Nanobody design against a bacterial DUF3024 family protein

Target, a bacterial DUF3024 family protein: MPLSEFEIKKYEKAKAAFMAKRRPRPEIRSKLDLDCRLEERTMQLFEVRPQWDDPSVQQEISIAKAKYDSSEMHWKIYWMDSKQQWREYGPDKRATTIEEVFNIIDIDETGAFFG

Starting nanobody, numbered sequentially along the chain like the target: QVQLQESGGGLVQAGGSLRLSCAASGSTSRIVTMGWYRQAPGKEREFVAGISKRGSADYADSVKGRFTISRDNAKNTVYLQMNSLKPEDTAVYYCAVGNLFLNPDDYDDAALWDYWGQGTQVTVSS

Predicted complex (target, then binder):
């Protein structure tokens, strides 16, 4: 099901607030940047790095993923482990809004996202 | 805003040991990476050691096997245990922290670190 206009607006506002706190300083963004996208009900947060031998090609390195589970009526959050596998973040963390998703990632209580 | 305070520098004979400490204060909740650089007179500041929030450490080749980096996340403090010191280790040692995840390959790019200490002098006499 496509997202409503209100859901998209909530995401854009939450993304802006998160990026104000976490995005790298402008002068280093050509070497290391942070971005996220929302496709349907899946949000992905990732680093952006230019490819070493072809700087016109950007590389995306996964940090976090959040998927809305309609049957449970909350977002499931995942982190990328050292073996490049998605792991579900703390089953005791409940995020019913996209704002709560971004706050959980920003707090990074366990070091899973930025550790 | 993060403030960094190094301690533990001083004068030591070759073969001796020192332990450096660096405590972070201020807005420390977003600190991800901590590390140490050094600068000898007339030389560029160079990477020494870095450590991730989960404790994964990396070192410059010149100090591997002699230096050990560690951190205490509850105290927002990073340490550098320096053993088997040589006169060429003489330098001002700077604590650095970053709010971004840095891969080990990034550690030697000083521009990627967000906050720096004032430095502490280590002098190794022969």
């Amino acid at each position: 099901m496509p997202l409503s206009e209100f859901e998209i607006k909530k995401y854009e506002k939450a993304k802006a607030a998160f990026m104000a706190k976490r995005r790298p300083r402008p002068e280093i963004r050509s070497k290391l940047d942070l971005d996220c996208r929302l496709e349907e009900r899946t949000m992905q947060l990732f680093e952006v790095r230019p490819q070493w031998d072809d700087p016109s090609v950007q590389q995306e390195i996964s940090i976090a993923k959040a998927k809305y589970d309609s049957s449970e009526m909350h977002w499931k959050i995942y982190w990328m482990d050292s073996k490049q596998q998605w792991r579900e973040y703390g089953p005791d963390k409940r995020a019913t809004t996209i704002e709560e998703v971004f706050n959980i990632i920003d707090i990074d209580e366990t070091g899973a996202f930025f550790g | 805003q993060v403030q960094l305070q190094e301690s533990g520098g001083g004068l030591v004979q070759a073969g001796g040991s020192l332990r450096l400490s660096c405590a972070a204060s201020g807005s420390t909740s977003r600190i991800v990476t901590m590390g140490w650089y050094r600068q000898a007179p007339g030389k560029e500041r160079e990477f020494v050691a870095g450590i991730s929030k989960r404790g994964s450490a990396d070192y410059a080749d010149s100090v591997k096997g002699r230096f050990t980096i560690s951190r205490d996340n509850a105290k927002n403090t990073v340490y550098l245990q320096m053993n088997s010191l040589k006169p060429e280790d003489t330098a001002v040692y700077y604590c650095a922290v970053g709010n971004l995840f840095l891969n080990p390959d990034d550690y030697d790019d000083a521009a990627l670190w967000d906050y720096w200490g004032q430095g502490t002098q280590v002098t190794v006499s022969s």

All structures and binding effects here were computed rather than measured, and the predictions may be mistaken.

Trial 1. The first swap was D114->W in CDR3, where the aspartate formed a salt bridge with target R25. It was predicted to impair binding severely, and the starting design remained the template. The variant could not be placed on the target with confidence. Trading a small acid for a bulky, neutral indole probably removed an important charge pair.

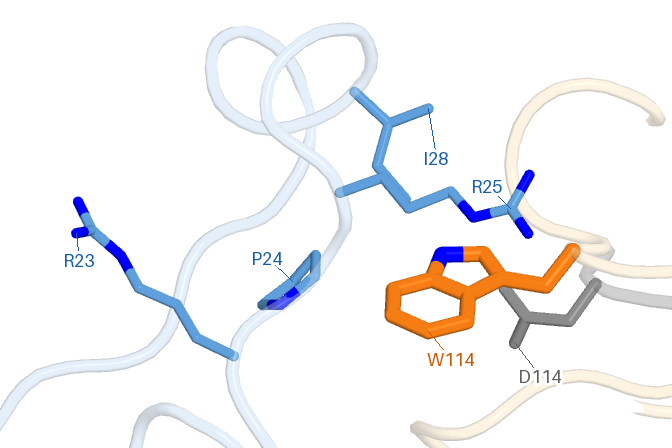
D114->W, with the old side chain in gray, the new one in orange and target R23, P24, R25 and I28 in blue. These views use one predicted model apiece and draw its polar contacts as dashes; the text goes by what most predictions agree on, which may be fewer bonds.

Trial 2. Binder D109, also in CDR3, paired with target K31 and was changed by D109->T. The variant underperformed badly in silico and was dropped. It had no reliable binding mode. In this template D109 was the only acid paired with that lysine, so a neutral replacement may have left the charge without a partner.

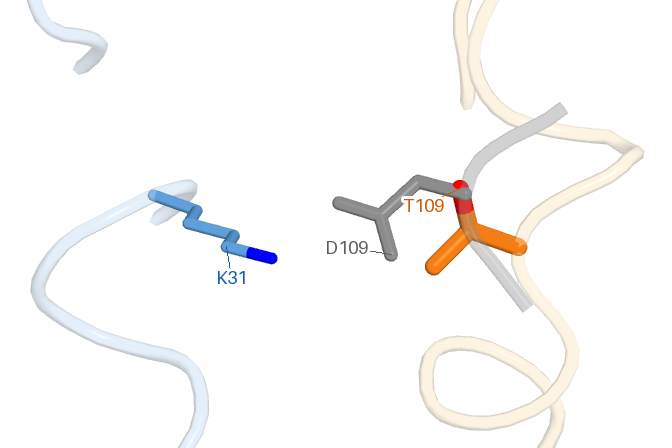
D109->T beside target K31.

Trial 3. R54->I replaced a CDR2 arginine that lay against G115, the last residue of the target chain. The result was expected to be a weaker binder and was not kept. Its placement was uncertain, but a short, branched hydrocarbon may be a poor substitute for a long, flexible, charged side chain beside exposed backbone.

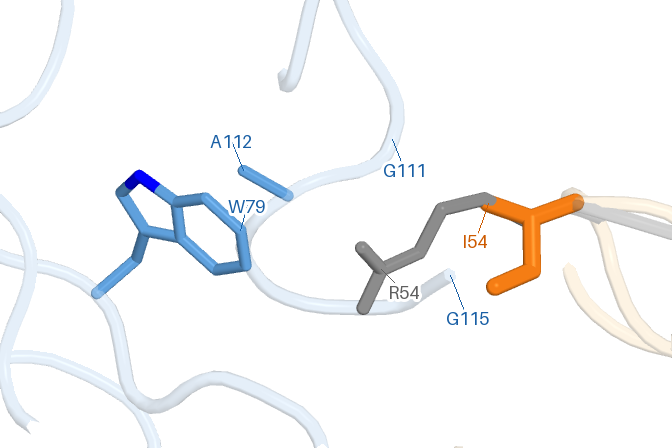
R54->I, laid onto the earlier design's pose, with target W79, G111, A112 and G115.

Trial 4. Next door in CDR2, K53->S replaced a lysine that was salt-bridged to target D108. A large loss of binding was predicted, so the template stood. Again no dependable complex emerged. Serine presumably lacked both the reach and the charge to engage this loop of the target.

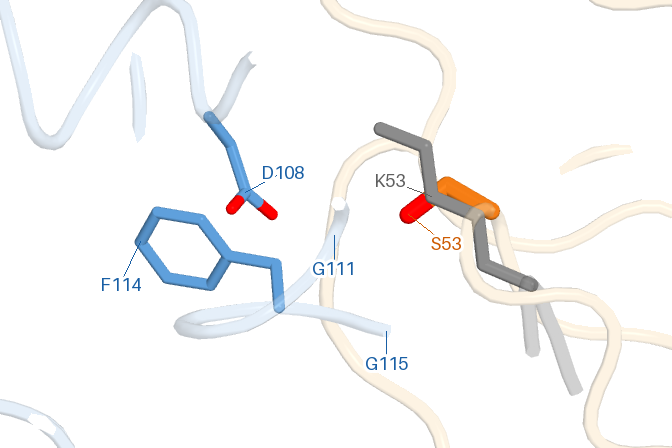
K53->S with target D108, G111, F114 and G115.

Trial 5. A111->E altered a CDR3 residue whose backbone hydrogen-bonded to target R25. This swap was predicted to improve binding, and the variant became the template. The glutamate kept the backbone bond, rested against target I28 and formed a salt bridge with target K31. Its methylenes and carboxylate seemed well matched to a helix that presents a hydrophobic residue next to a basic one.

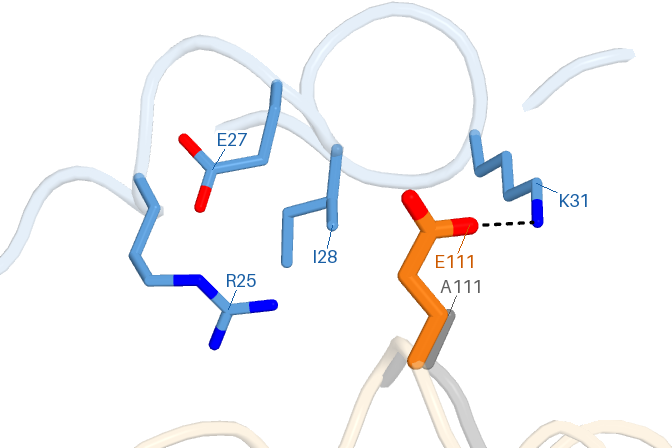
A111->E with target R25, E27, I28 and K31.

Trial 6. Two swaps came together, R30->L/N103->T. In CDR1, R30 had a salt bridge to target D106 but also pressed against the like charges of target K21 and R22; in CDR3, N103 only grazed target R49. The pair outperformed the template in silico and both were carried forward. L30 leaned on target K21, while T103 made no lasting contact and binder E111 came away from target I28. Binder S29 now hydrogen-bonded to target K21 and D106 and made a backbone-mediated bond with R22. Relief of charge repulsion is a plausible explanation, although neither swap was tested alone.

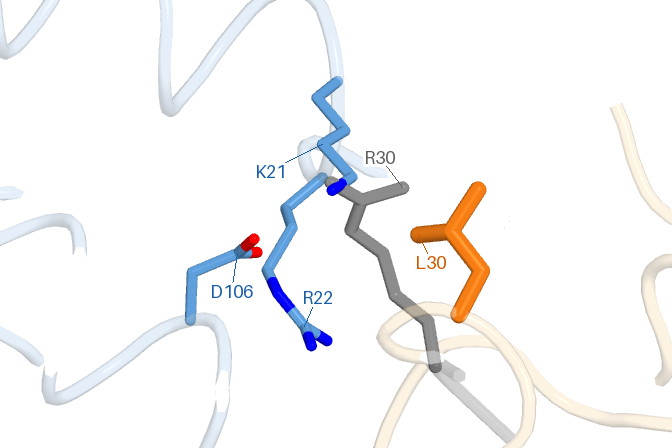
R30->L with target K21, R22 and D106.

Trial 7. S29->Y changed the CDR1 serine that was bonded to target K21, R22 and D106. The variant was expected to bind more weakly and was set aside. Tyrosine lay against target K21 and kept the backbone bond with R22, but the other hydrogen bonds at this position disappeared. Binder L30 also left target K21, and binder K53 lost a bond to the backbone of target D108. The site probably suits a hydroxyl held close to the main chain better than one at the end of a ring.

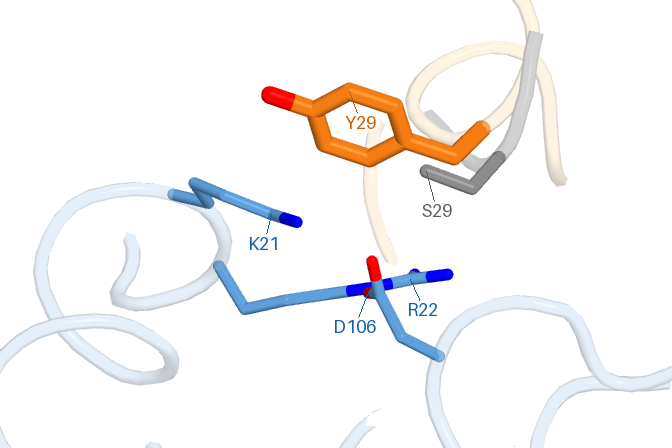
S29->Y with target K21, R22 and D106.

Trial 8. Binder L112, in CDR3, sat against target I28 and K31 before the swap L112->A. Binding was predicted to be greatly impaired, and the leucine stayed. The variant found no convincing position on the target. A methyl group was probably too small to cover the isoleucine and the aliphatic stem of the lysine.

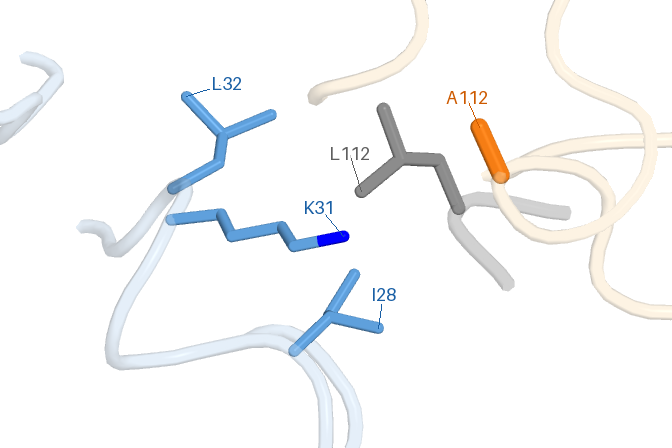
L112->A with target I28, K31 and L32.

Trial 9. R54->G/D106->N combined swaps in CDR2 and CDR3. Binder R54 now lay on target G111 and hydrogen-bonded to its backbone, while binder D106 formed a salt bridge with target R49. The variant fell far short of the template in silico, and neither swap was kept. G54 merely brushed target G115, as N106 did target L32 and R49, and binder S29 lost its bonds to target K21 and D106. New contacts from binder L30 to target R22, T103 to target R49 and E111 to target I28 evidently did not compensate. Either swap, or both, could have been responsible.

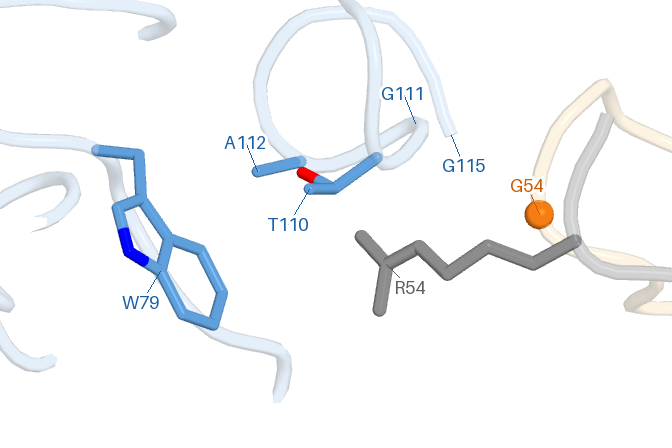
R54->G with target W79, T110, G111, A112 and G115.

Trial 10. F101->G removed a CDR3 ring that rested on target F114 and G115. The result was expected to be a stronger binder and took over as the template. Glycine made only glancing contact with target E47, R49 and F114, while binder R54 gained a hydrogen bond to the backbone of target T110. The contacts explain little here; perhaps the ring had crowded the target's C-terminus, or glycine let the loop settle more comfortably.

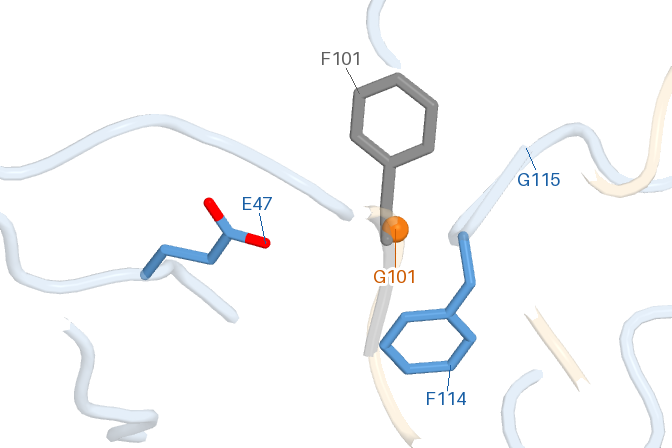
F101->G with target E47, F114 and G115.

Trial 11. D109->S returned to the CDR3 aspartate paired with target K31. Predicted binding was essentially unchanged, and the template kept D109. The serine had no persistent contact with the target. The contrast with trial 2 may reflect binder E111, which now gave target K31 another acidic partner. However, serine is not threonine, and the template had changed elsewhere too.

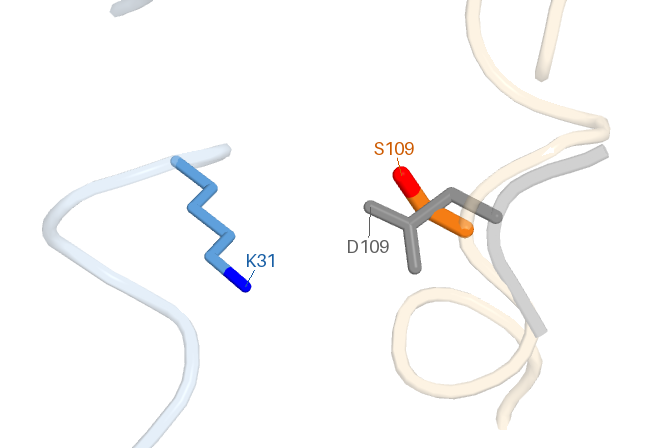
D109->S beside target K31.

Trial 12. In CDR2, S52->N enlarged a residue that scarcely reached target G115. The variant performed about as well as the template in silico and was not adopted. Asparagine settled against target G115, and binder G101 gained a main-chain hydrogen bond with target F114, but binder R54 lost its bond to target T110. The gains and the loss may simply have cancelled.

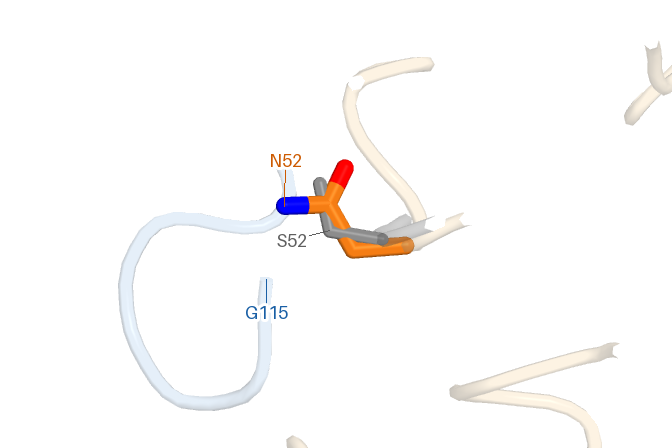
S52->N beside target G115.

Trial 13. L100->M changed a CDR3 leucine in contact with target P24, L32 and F114. The swap was predicted to improve binding and entered the template. Methionine retained target P24 and L32 and exchanged F114 for the strand residues L34 and E47, while binder R54 let go of target T110. The longer, unbranched side chain probably fitted further into this largely hydrophobic patch.

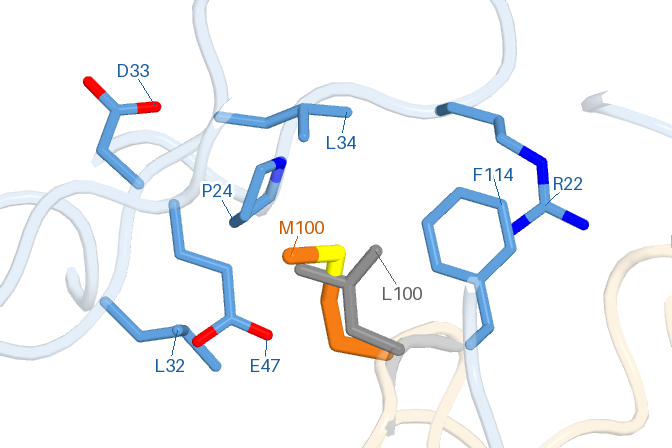
L100->M with target R22, P24, L32, D33, L34, E47 and F114.

Trial 14. S52->Q revisited the CDR2 serine at the fringe of target G115. This variant underperformed in silico and was discarded. Glutamine made no better contact than serine had, and binder S29 lost its hydrogen bonds to target K21 and D106. Binder K53 gained a salt bridge with target D108, and the backbones of binder L30 and G101 bonded to target R22 and R49, respectively. Since asparagine had been tolerated, the extra length may have nudged the whole nanobody at the expense of CDR1.

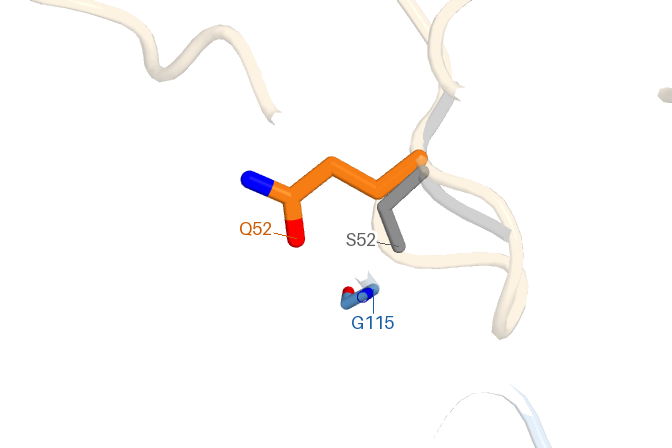
S52->Q beside target G115.

Trial 15. L30->Q put an amide in place of the CDR1 leucine lying along target K21 and R22. A weaker binder was expected, and L30 was retained. Glutamine still touched target R22 and bonded to it through the backbone, but it left K21, and binder S29 lost its bonds to target K21, R22 and D106. This apparently outweighed new backbone bonds from binder G101 to target R49 and from binder W113 to target R25. Removing the original positive charge thus seemed insufficient; a hydrophobic side chain on the stems of these basic residues may also help position S29.

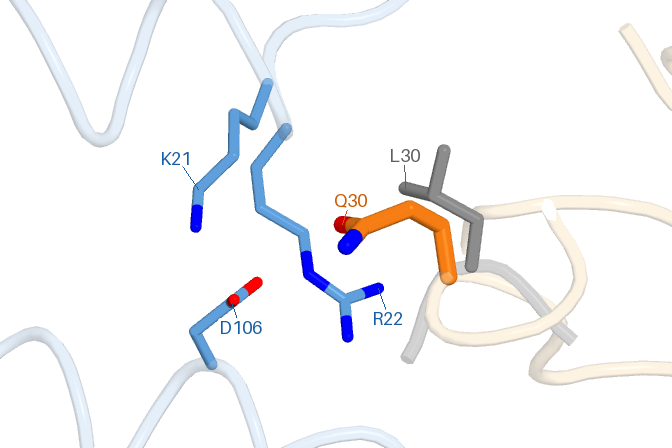
L30->Q with target K21, R22 and D106.

Trial 16. R54->Q replaced the CDR2 arginine, which in this template rested on target G111. It was predicted to impair binding, and the arginine stayed. Glutamine touched target G111 and G115 and hydrogen-bonded to the backbone of target T110. In CDR1, however, S29 came off target D106, and L30 traded packing against target R22 for a backbone bond. The local contacts do not account for the decline, though every replacement at position 54 removed a positive charge that may complement the target's acidic C-terminal region.

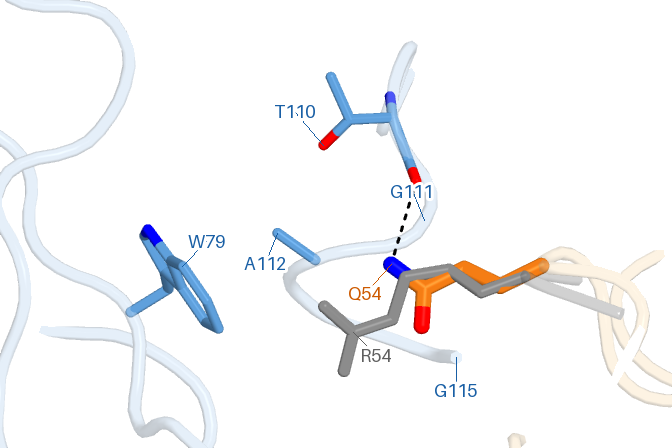
R54->Q with target W79, T110, G111, A112 and G115.

Trial 17. E111->W replaced the CDR3 glutamate that touched target I28, paired with K31 and bonded through its backbone to R25. The variant was expected to be a much weaker binder and was rejected. Tryptophan kept the backbone bond and spread over target E27, I28 and K31, but the salt bridge was gone, as was the bond from binder S29 to target D106. Since alanine had also fared worse than glutamate, charge probably mattered more here than surface covered, and the ring's bulk may have added a penalty.

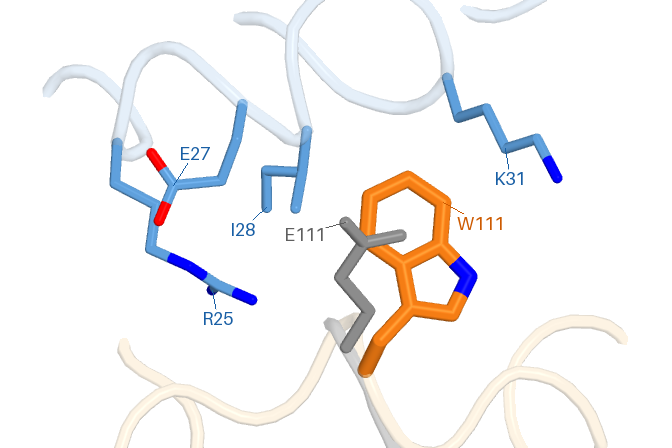
E111->W with target R25, E27, I28 and K31.

The best design overall came from trial 13 and carried R30->L/L100->M/F101->G/N103->T/A111->E. It far outperformed the starting nanobody in silico, and its interface was modelled with confidence.

Final sequence: QVQLQESGGGLVQAGGSLRLSCAASGSTSLIVTMGWYRQAPGKEREFVAGISKRGSADYADSVKGRFTISRDNAKNTVYLQMNSLKPEDTAVYYCAVGNMGLTPDDYDDAELWDYWGQGTQVTVSS

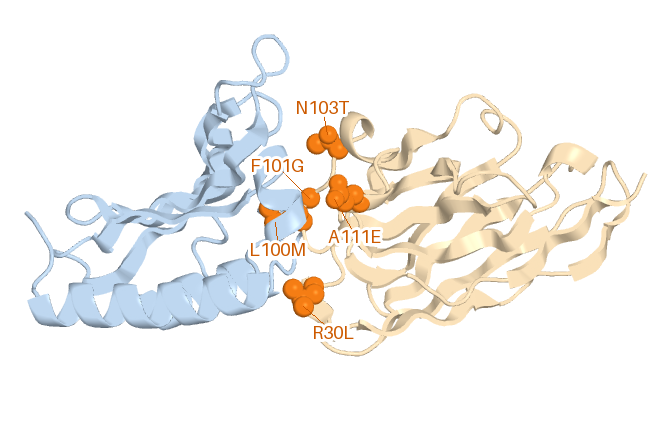
The whole final complex, with the target in pale blue, the binder in pale orange and the side chains that differ from the start as orange spheres.

Against this target, the predictions favored an acidic CDR3 with well-placed hydrophobic residues. Binder D114 paired with target R25, and binder E111 and D109 with target K31, although D109 could give way to serine in a template containing E111. Binder D106 paired with target R49 but was never tested alone. The favored hydrophobic side chains were leucine at 112, against target I28 and K31, and methionine at 100, against target P24, L32, L34 and E47. Glycine was preferred to phenylalanine at 101.

In CDR1, the predictions favored a small hydroxyl at 29, bonded to target K21 and D106, and leucine at 30 along target K21 and R22, while binder V32 rested, untested, on target F114. In CDR2 they favored long basic side chains at 53 and 54, facing the target's I107 to G111 stretch, and nothing larger than asparagine at 52. They argued against putting tryptophan in place of the acids at 111 and 114, trimming L112 or K53, and making swaps that pull S29 off target D106, a loss that recurred in weaker predicted binders even when they gained contacts elsewhere.